An isoleucine on an exposed strand marks the centre of this site on a DUF2190 family protein from Mailhella. The starting design, a 64-residue minibinder, pairs its first strand with that target strand and lays a helix over the isoleucine. Nothing here was measured: every structure and every effect on binding is computed.

Target sequence: MQNKIQGTHLVIYAPSSTPVKGGDLVKLGDSFYGVAVNDLAVNETGIVDTDGVFELPKATGAVTQGAPLYVGSDGKVTATATDKAYCGRAFAAAGGSDATVKVMLNFGVDPSAYNAG

Starting binder: SVVAMLNEEMTEANLYVDGVYKGTIEREYDGRLYAYDINGNLLSDKSYDDIFDAIKDIVKILLQ

In silico complex, binder last:
């Protein structure tokens, strides 16, 4: 019995209210993120990457390699899970005052309660 | 925001507005792409060669 609804190969994104720049992290769904390949004006369509390692803005605070990572309200990546959506795992450690962190996007499972299912 | 999810063959794209499914772009056996709403009605009179051109136009229609 085949239960496949469709294949997924590419994700296309169009911002609806705020333009995005190439390299920006964009929310695609609940704890599902992409990184825009190109600058996108409002209502402009473009490819977003949903897997791979990306260097993204980091909130203050050290992260260890493999740490679960979350997106704060400022759009920055943090190891602090409280009230934040999971986005993946740290590819490498980052120091407390480092401006960026390398993120394995959408990788692994959220060890907080939201991914227990 | 609008998200379009394409299959590997690029013969189908499912379109979501703020997480709600709104329609599908499908390549028919005449080789052309057509866009349909959730009821199977055409979203546009146009047919398309290229799925990215189709997505671009249909996104504009869905956001009107």
């Amino acid at each position: 019995m085949q239960n496949k609804i469709q294949g997924t190969h590419l994700v296309i994104y169009a911002p609806s209210s705020t333009p995005v720049k190439g390299g920006d992290l964009v929310k695609l769904g609940d704890s599902f993120y992409g990184v825009a390949v190109n600058d996108l004006a409002v209502n402009e369509t473009g490819i977003v990457d949903t897997d791979g390692v990306f260097e993204l803005p980091k909130a203050t605070g050290a992260v260890t390699q493999g740490a679960p990572l979350y997106v704060g309200s400022d759009g920055k990546v943090t190891a602090t899970a409280t009230d934040k959506a999971y986005c993946g795992r740290a590819f490498a450690a980052a120091g407390g005052s480092d401006a960026t962190v390398k993120v394995m996007l959408n990788f692994g499972v959220d060890p907080s309660a939201y991914n227990a299912g | 925001s609008v998200v379009a999810m394409l299959n590997e063959e690029m013969t189908e794209a499912n379109l979501y507005v703020d997480g709600v499914y709104k329609g599908t772009i499908e390549r028919e056996y005449d080789g052309r792409l057509y866009a349909y709403d959730i009821n199977g009605n055409l979203l546009s009179d146009k047919s398309y060669d290229d799925i990215f051109d189709a997505i671009k136009d249909i996104v504009k229609i869905l956001l009107q």

Each variant mutates the working design, the best binder so far, and is compared with it.

What does M5Y do in the binder's first strand?

Prediction: It is predicted to boost binding and becomes the working design. Met5 rests against target Thr8 and Phe32. Tyr5 instead contacts Thr8 and Val11, and its backbone hydrogen-bonds to target Gln6. The flat ring may cover this partly nonpolar patch better than a flexible chain.

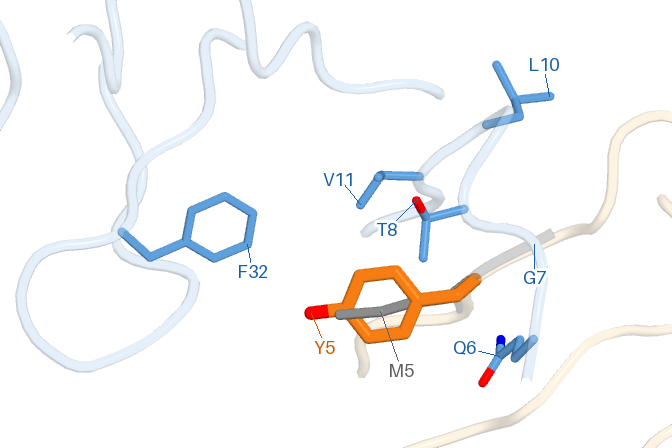
M5Y near target Gln6, Thr8, Val11 and Phe32, with the old side chain gray, the new one orange and target residues blue. Throughout, dashed lines are the polar contacts of just the one model drawn; the text goes by what most predictions agree on, which may be fewer bonds.

How does V2I+Y5E+L6I fare along the same strand?

Prediction: Modelled binding is greatly diminished, and no reliable complex forms. Binder Val2 normally pairs backbones with target Ala14, and Leu6 with His9 and Leu10. Glu5 replaces a ring with a charge beside target Val11, a plausible cost, but no mutation can be blamed individually.

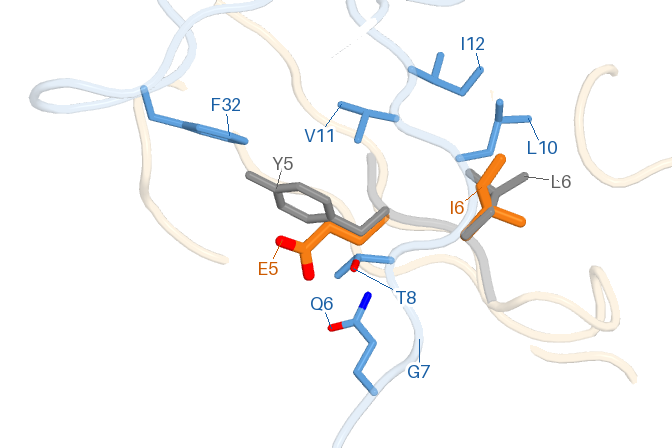
Y5E and L6I laid onto the earlier pose, near target Gln6, Thr8, Leu10, Val11 and Ile12.

What about I55M in the binder's helix?

Prediction: This is expected to diminish binding sharply, leaving the binder's placement uncertain. Binder Ile55 sits against target Ile12. Methionine is also nonpolar, so the failure suggests that the compact, branched shape matters.

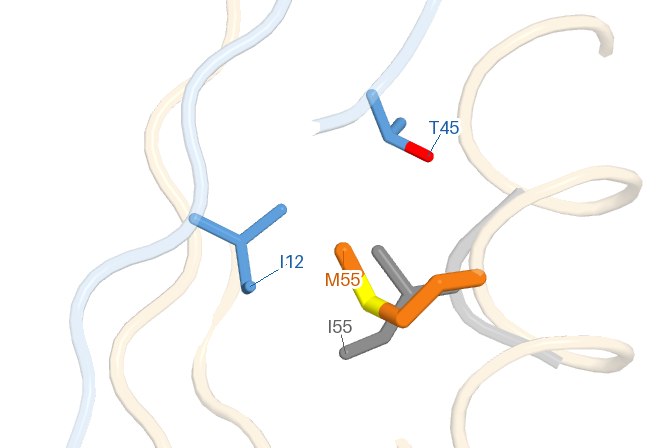
I55M laid onto the earlier pose, near target Ile12 and Thr45.

What happens with L6V in the first strand?

Prediction: Computed binding gets a boost, and the mutation is kept. Binder Val6 retains the backbone hydrogen bonds to target His9 and Leu10 but gives up leucine's side-chain contacts with Leu10 and Ile12. Lost contacts do not explain a gain; perhaps a smaller residue that favors strands lets the backbones pair more comfortably.

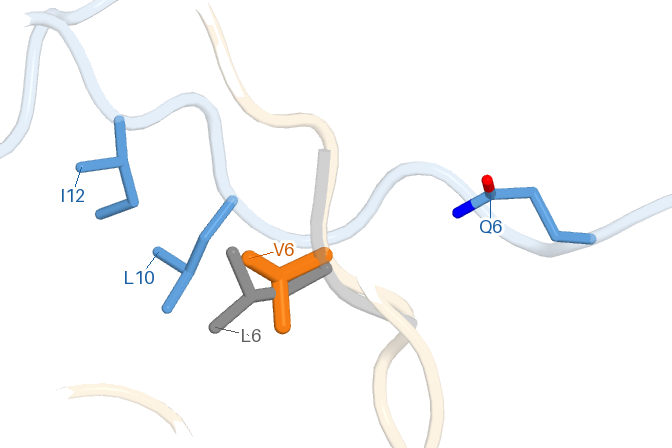
L6V beside target Gln6, Leu10 and Ile12.

What does the charge reversal E12K do in the binder's second strand?

Prediction: Modelled binding is essentially unchanged, so the mutation is left out. Binder Glu12 only grazes target Ile5 and Gln6. Lys12 settles against Gln6 without forming a hydrogen bond.

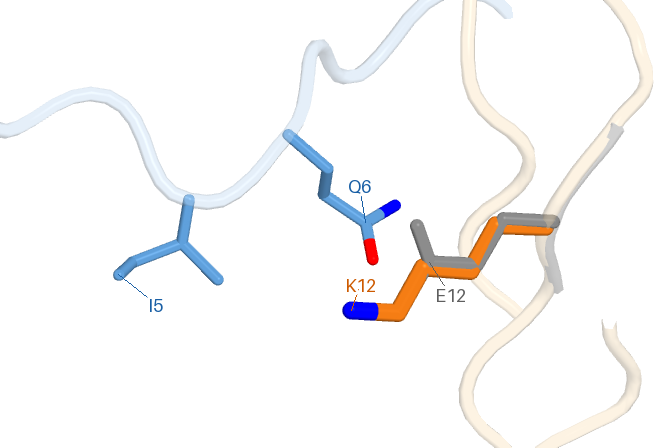
E12K beside target Ile5 and Gln6.

And L63T at the end of the helix?

Prediction: It makes little difference to predicted binding, and the working design stands. Binder Leu63 touches target Ser16 and Asn43, whereas the shorter Thr63 reaches only Asn43. This polar rim apparently does not need a large hydrophobic partner.

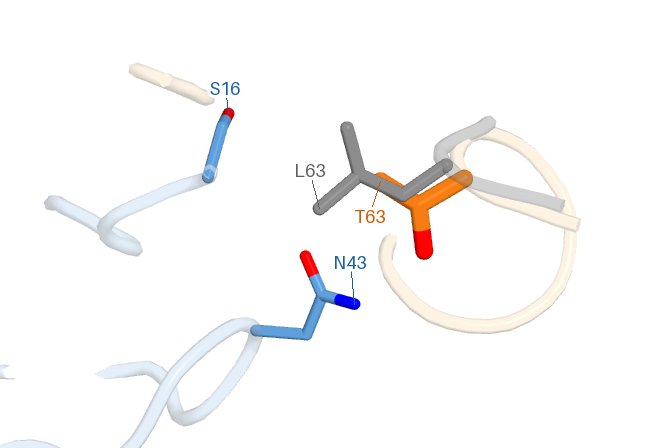
L63T beside target Ser16 and Asn43.

How does V2Y behave at the start of the first strand?

Prediction: The variant is predicted to diminish binding severely, with no dependable docking. Binder Val2 hydrogen-bonds through its backbone to target Ala14. A bulky ring may crowd this end of the strand pair.

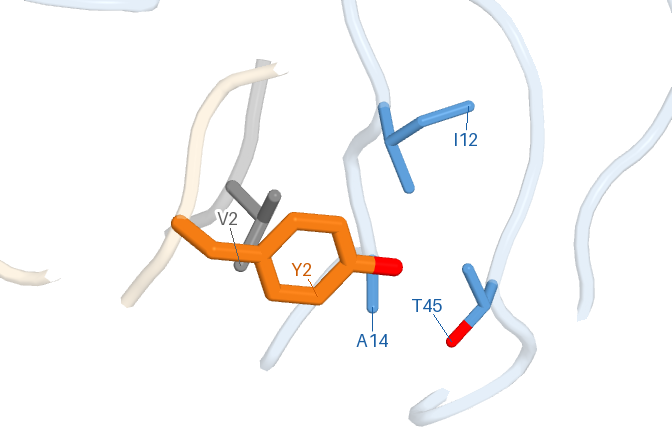
V2Y near target Ile12, Ala14 and Thr45.

What follows from Y5W in that strand?

Prediction: Expected binding is diminished, though the complex holds, and tyrosine stays. In the current working design, binder Tyr5 touches target Thr8, Val11 and Phe32. Trp5 keeps the latter two and the backbone bond to Gln6, but loses Thr8. Binder Val6 gains a contact with target Leu10, evidently not enough to compensate. The larger ring seems a poorer fit.

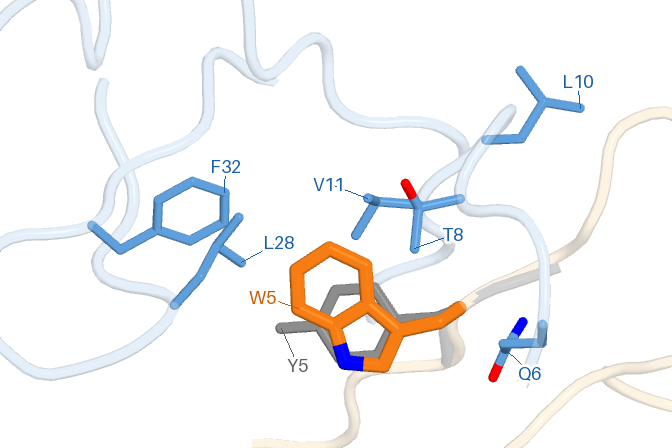
Y5W among target Gln6, Thr8, Val11 and Phe32.

What about V6W, one position along?

Prediction: Modelled binding is heavily diminished, and the binder finds no convincing position. Tryptophan probably lacks room where binder Val6 pairs with target His9 and Leu10. That reading agrees with valine outperforming leucine here.

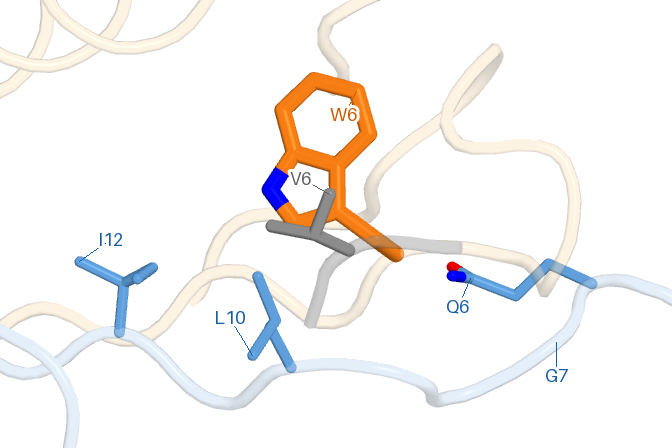
V6W laid onto the earlier pose, near target Gln6, Gly7, Leu10 and Ile12.

How does Y5M+V6P+E12K fare?

Prediction: The combination is predicted to diminish binding drastically, yielding no trustworthy complex. Binder Met5 undoes an earlier gain, while Lys12 was neutral alone. Pro6 is the likeliest culprit, because proline lacks the backbone NH used in strand pairing, here with target His9 and Leu10. This variant does not isolate it, however.

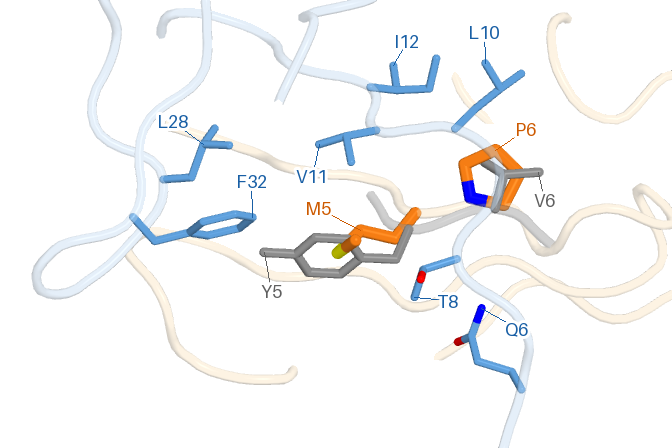
Y5M and V6P laid onto the earlier pose, near target Thr8, Leu10, Val11, Ile12 and Phe32.

What does V59Q do in the helix?

Prediction: Computed binding is strongly diminished, and the pose becomes unreliable. Binder Val59 lies against target Thr45. Glutamine is longer and polar, and may be hard to fit there while satisfying its amide's hydrogen bonds.

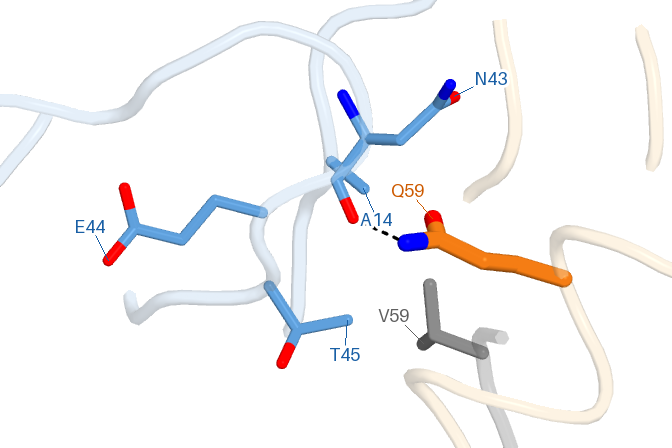
V59Q near target Ala14, Asn43, Glu44 and Thr45.

What comes of N7L+E8A+F52Y, spanning a loop and the helix?

Prediction: Together they are expected to diminish binding greatly, with no well-defined interface. In the working design, binder Asn7 touches target Gly7, Glu8 touches His9, and Phe52 covers Leu10 and Ile12. The loop loses polar groups while a hydroxyl enters a nonpolar contact. Either could hurt, and their effects cannot be separated.

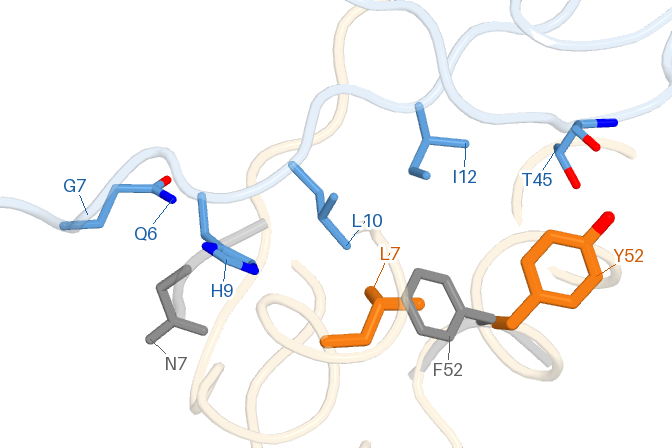
N7L and F52Y laid onto the earlier pose, near target Gly7, His9, Leu10 and Ile12.

What about Y16W+R27E+L63T, in the second strand, third strand and helix?

Prediction: This set is predicted to boost binding, and all three mutations enter the working design. Binder positions 16 and 27 have no consistent target contact before or after. Thr63 again keeps target Asn43 and loses Ser16, while binder Val2 gains a contact with target Ala14. Since L63T was neutral alone, the benefit may come indirectly from the other mutations or from the combination; the contacts leave the cause unclear.

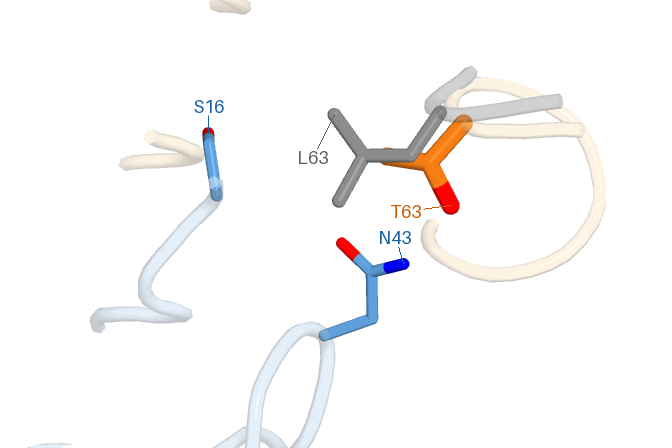
L63T, one mutation of this variant, beside target Ser16 and Asn43.

How does N7D behave in the loop after the first strand?

Prediction: Expected binding stays level, and asparagine is retained. Binder Asp7 touches target Gly7 just as Asn7 does. The two have similar shapes, and the added charge finds no new partner.

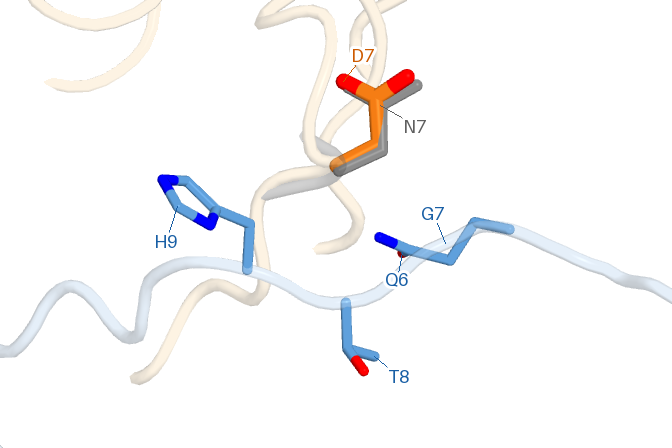
N7D near target Gln6, Gly7, Thr8 and His9.

What does E12K do in the present working design?

Prediction: This time it is predicted to boost binding, and it is adopted. Where binder Glu12 brushes target Ile5 and Gln6, Lys12 contacts Gln6 and hydrogen-bonds to the Ile5 backbone. Lysine can donate to a backbone carbonyl, which glutamate normally cannot. That bond was absent in the earlier, neutral E12K variant, so the benefit may depend on the surrounding sequence.

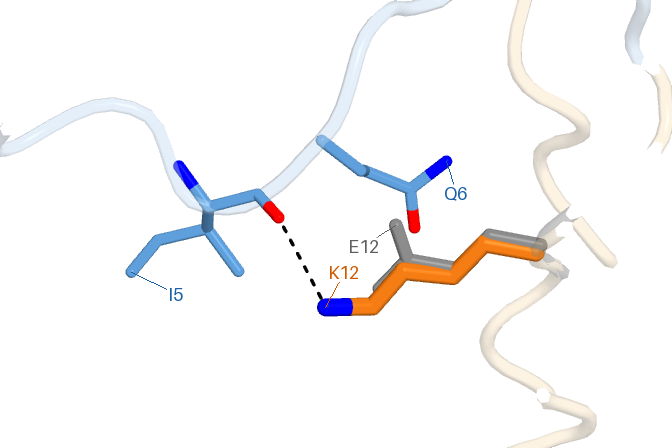
E12K next to target Ile5 and Gln6.

And N7D, now that binder Lys12 is present?

Prediction: Modelled binding again holds about steady, so Asn7 remains. Either binder side chain simply rests against target Gly7, suggesting that this contact is indifferent to the charge.

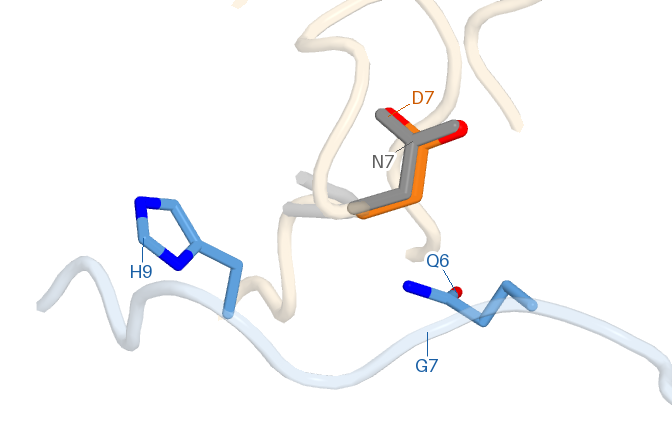
N7D near target Gln6, Gly7 and His9.

The best design overall carries M5Y+L6V+E12K+Y16W+R27E+L63T. It is predicted to bind far better than the starting design, with a confidently modelled interface.

Final binder: SVVAYVNEEMTKANLWVDGVYKGTIEEEYDGRLYAYDINGNLLSDKSYDDIFDAIKDIVKILTQ

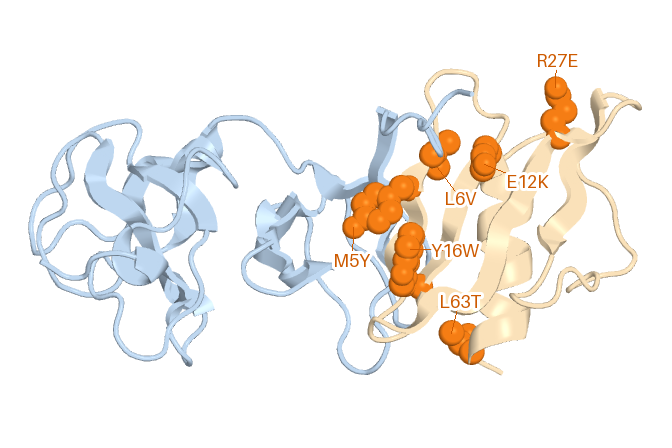
The whole final complex, with the target pale blue, the binder pale orange and side chains that differ from the start as orange spheres.

The predictions favor a binder whose first strand pairs with the target's, binder Val2, Ala4 and Val6 bonding to the backbone from target His9 to Ala14. Positions 2 and 6 do best with compact valines. At position 5, facing target Val11 and Phe32, tyrosine is preferred over methionine or tryptophan. From the helix, binder Phe52, Ile55 and Val59 supply nonpolar cover for target Leu10, Ile12 and Thr45.

The edges accept polar residues: asparagine or aspartate at binder position 7, threonine at 63, and lysine at 12, which helps when it reaches the target Ile5 backbone. The models argue against large rings at binder positions 2 and 6, methionine at 55 and glutamine at 59. Proline at 6, glutamate at 5 and tyrosine at 52 are also suspect, though each was seen only alongside other mutations.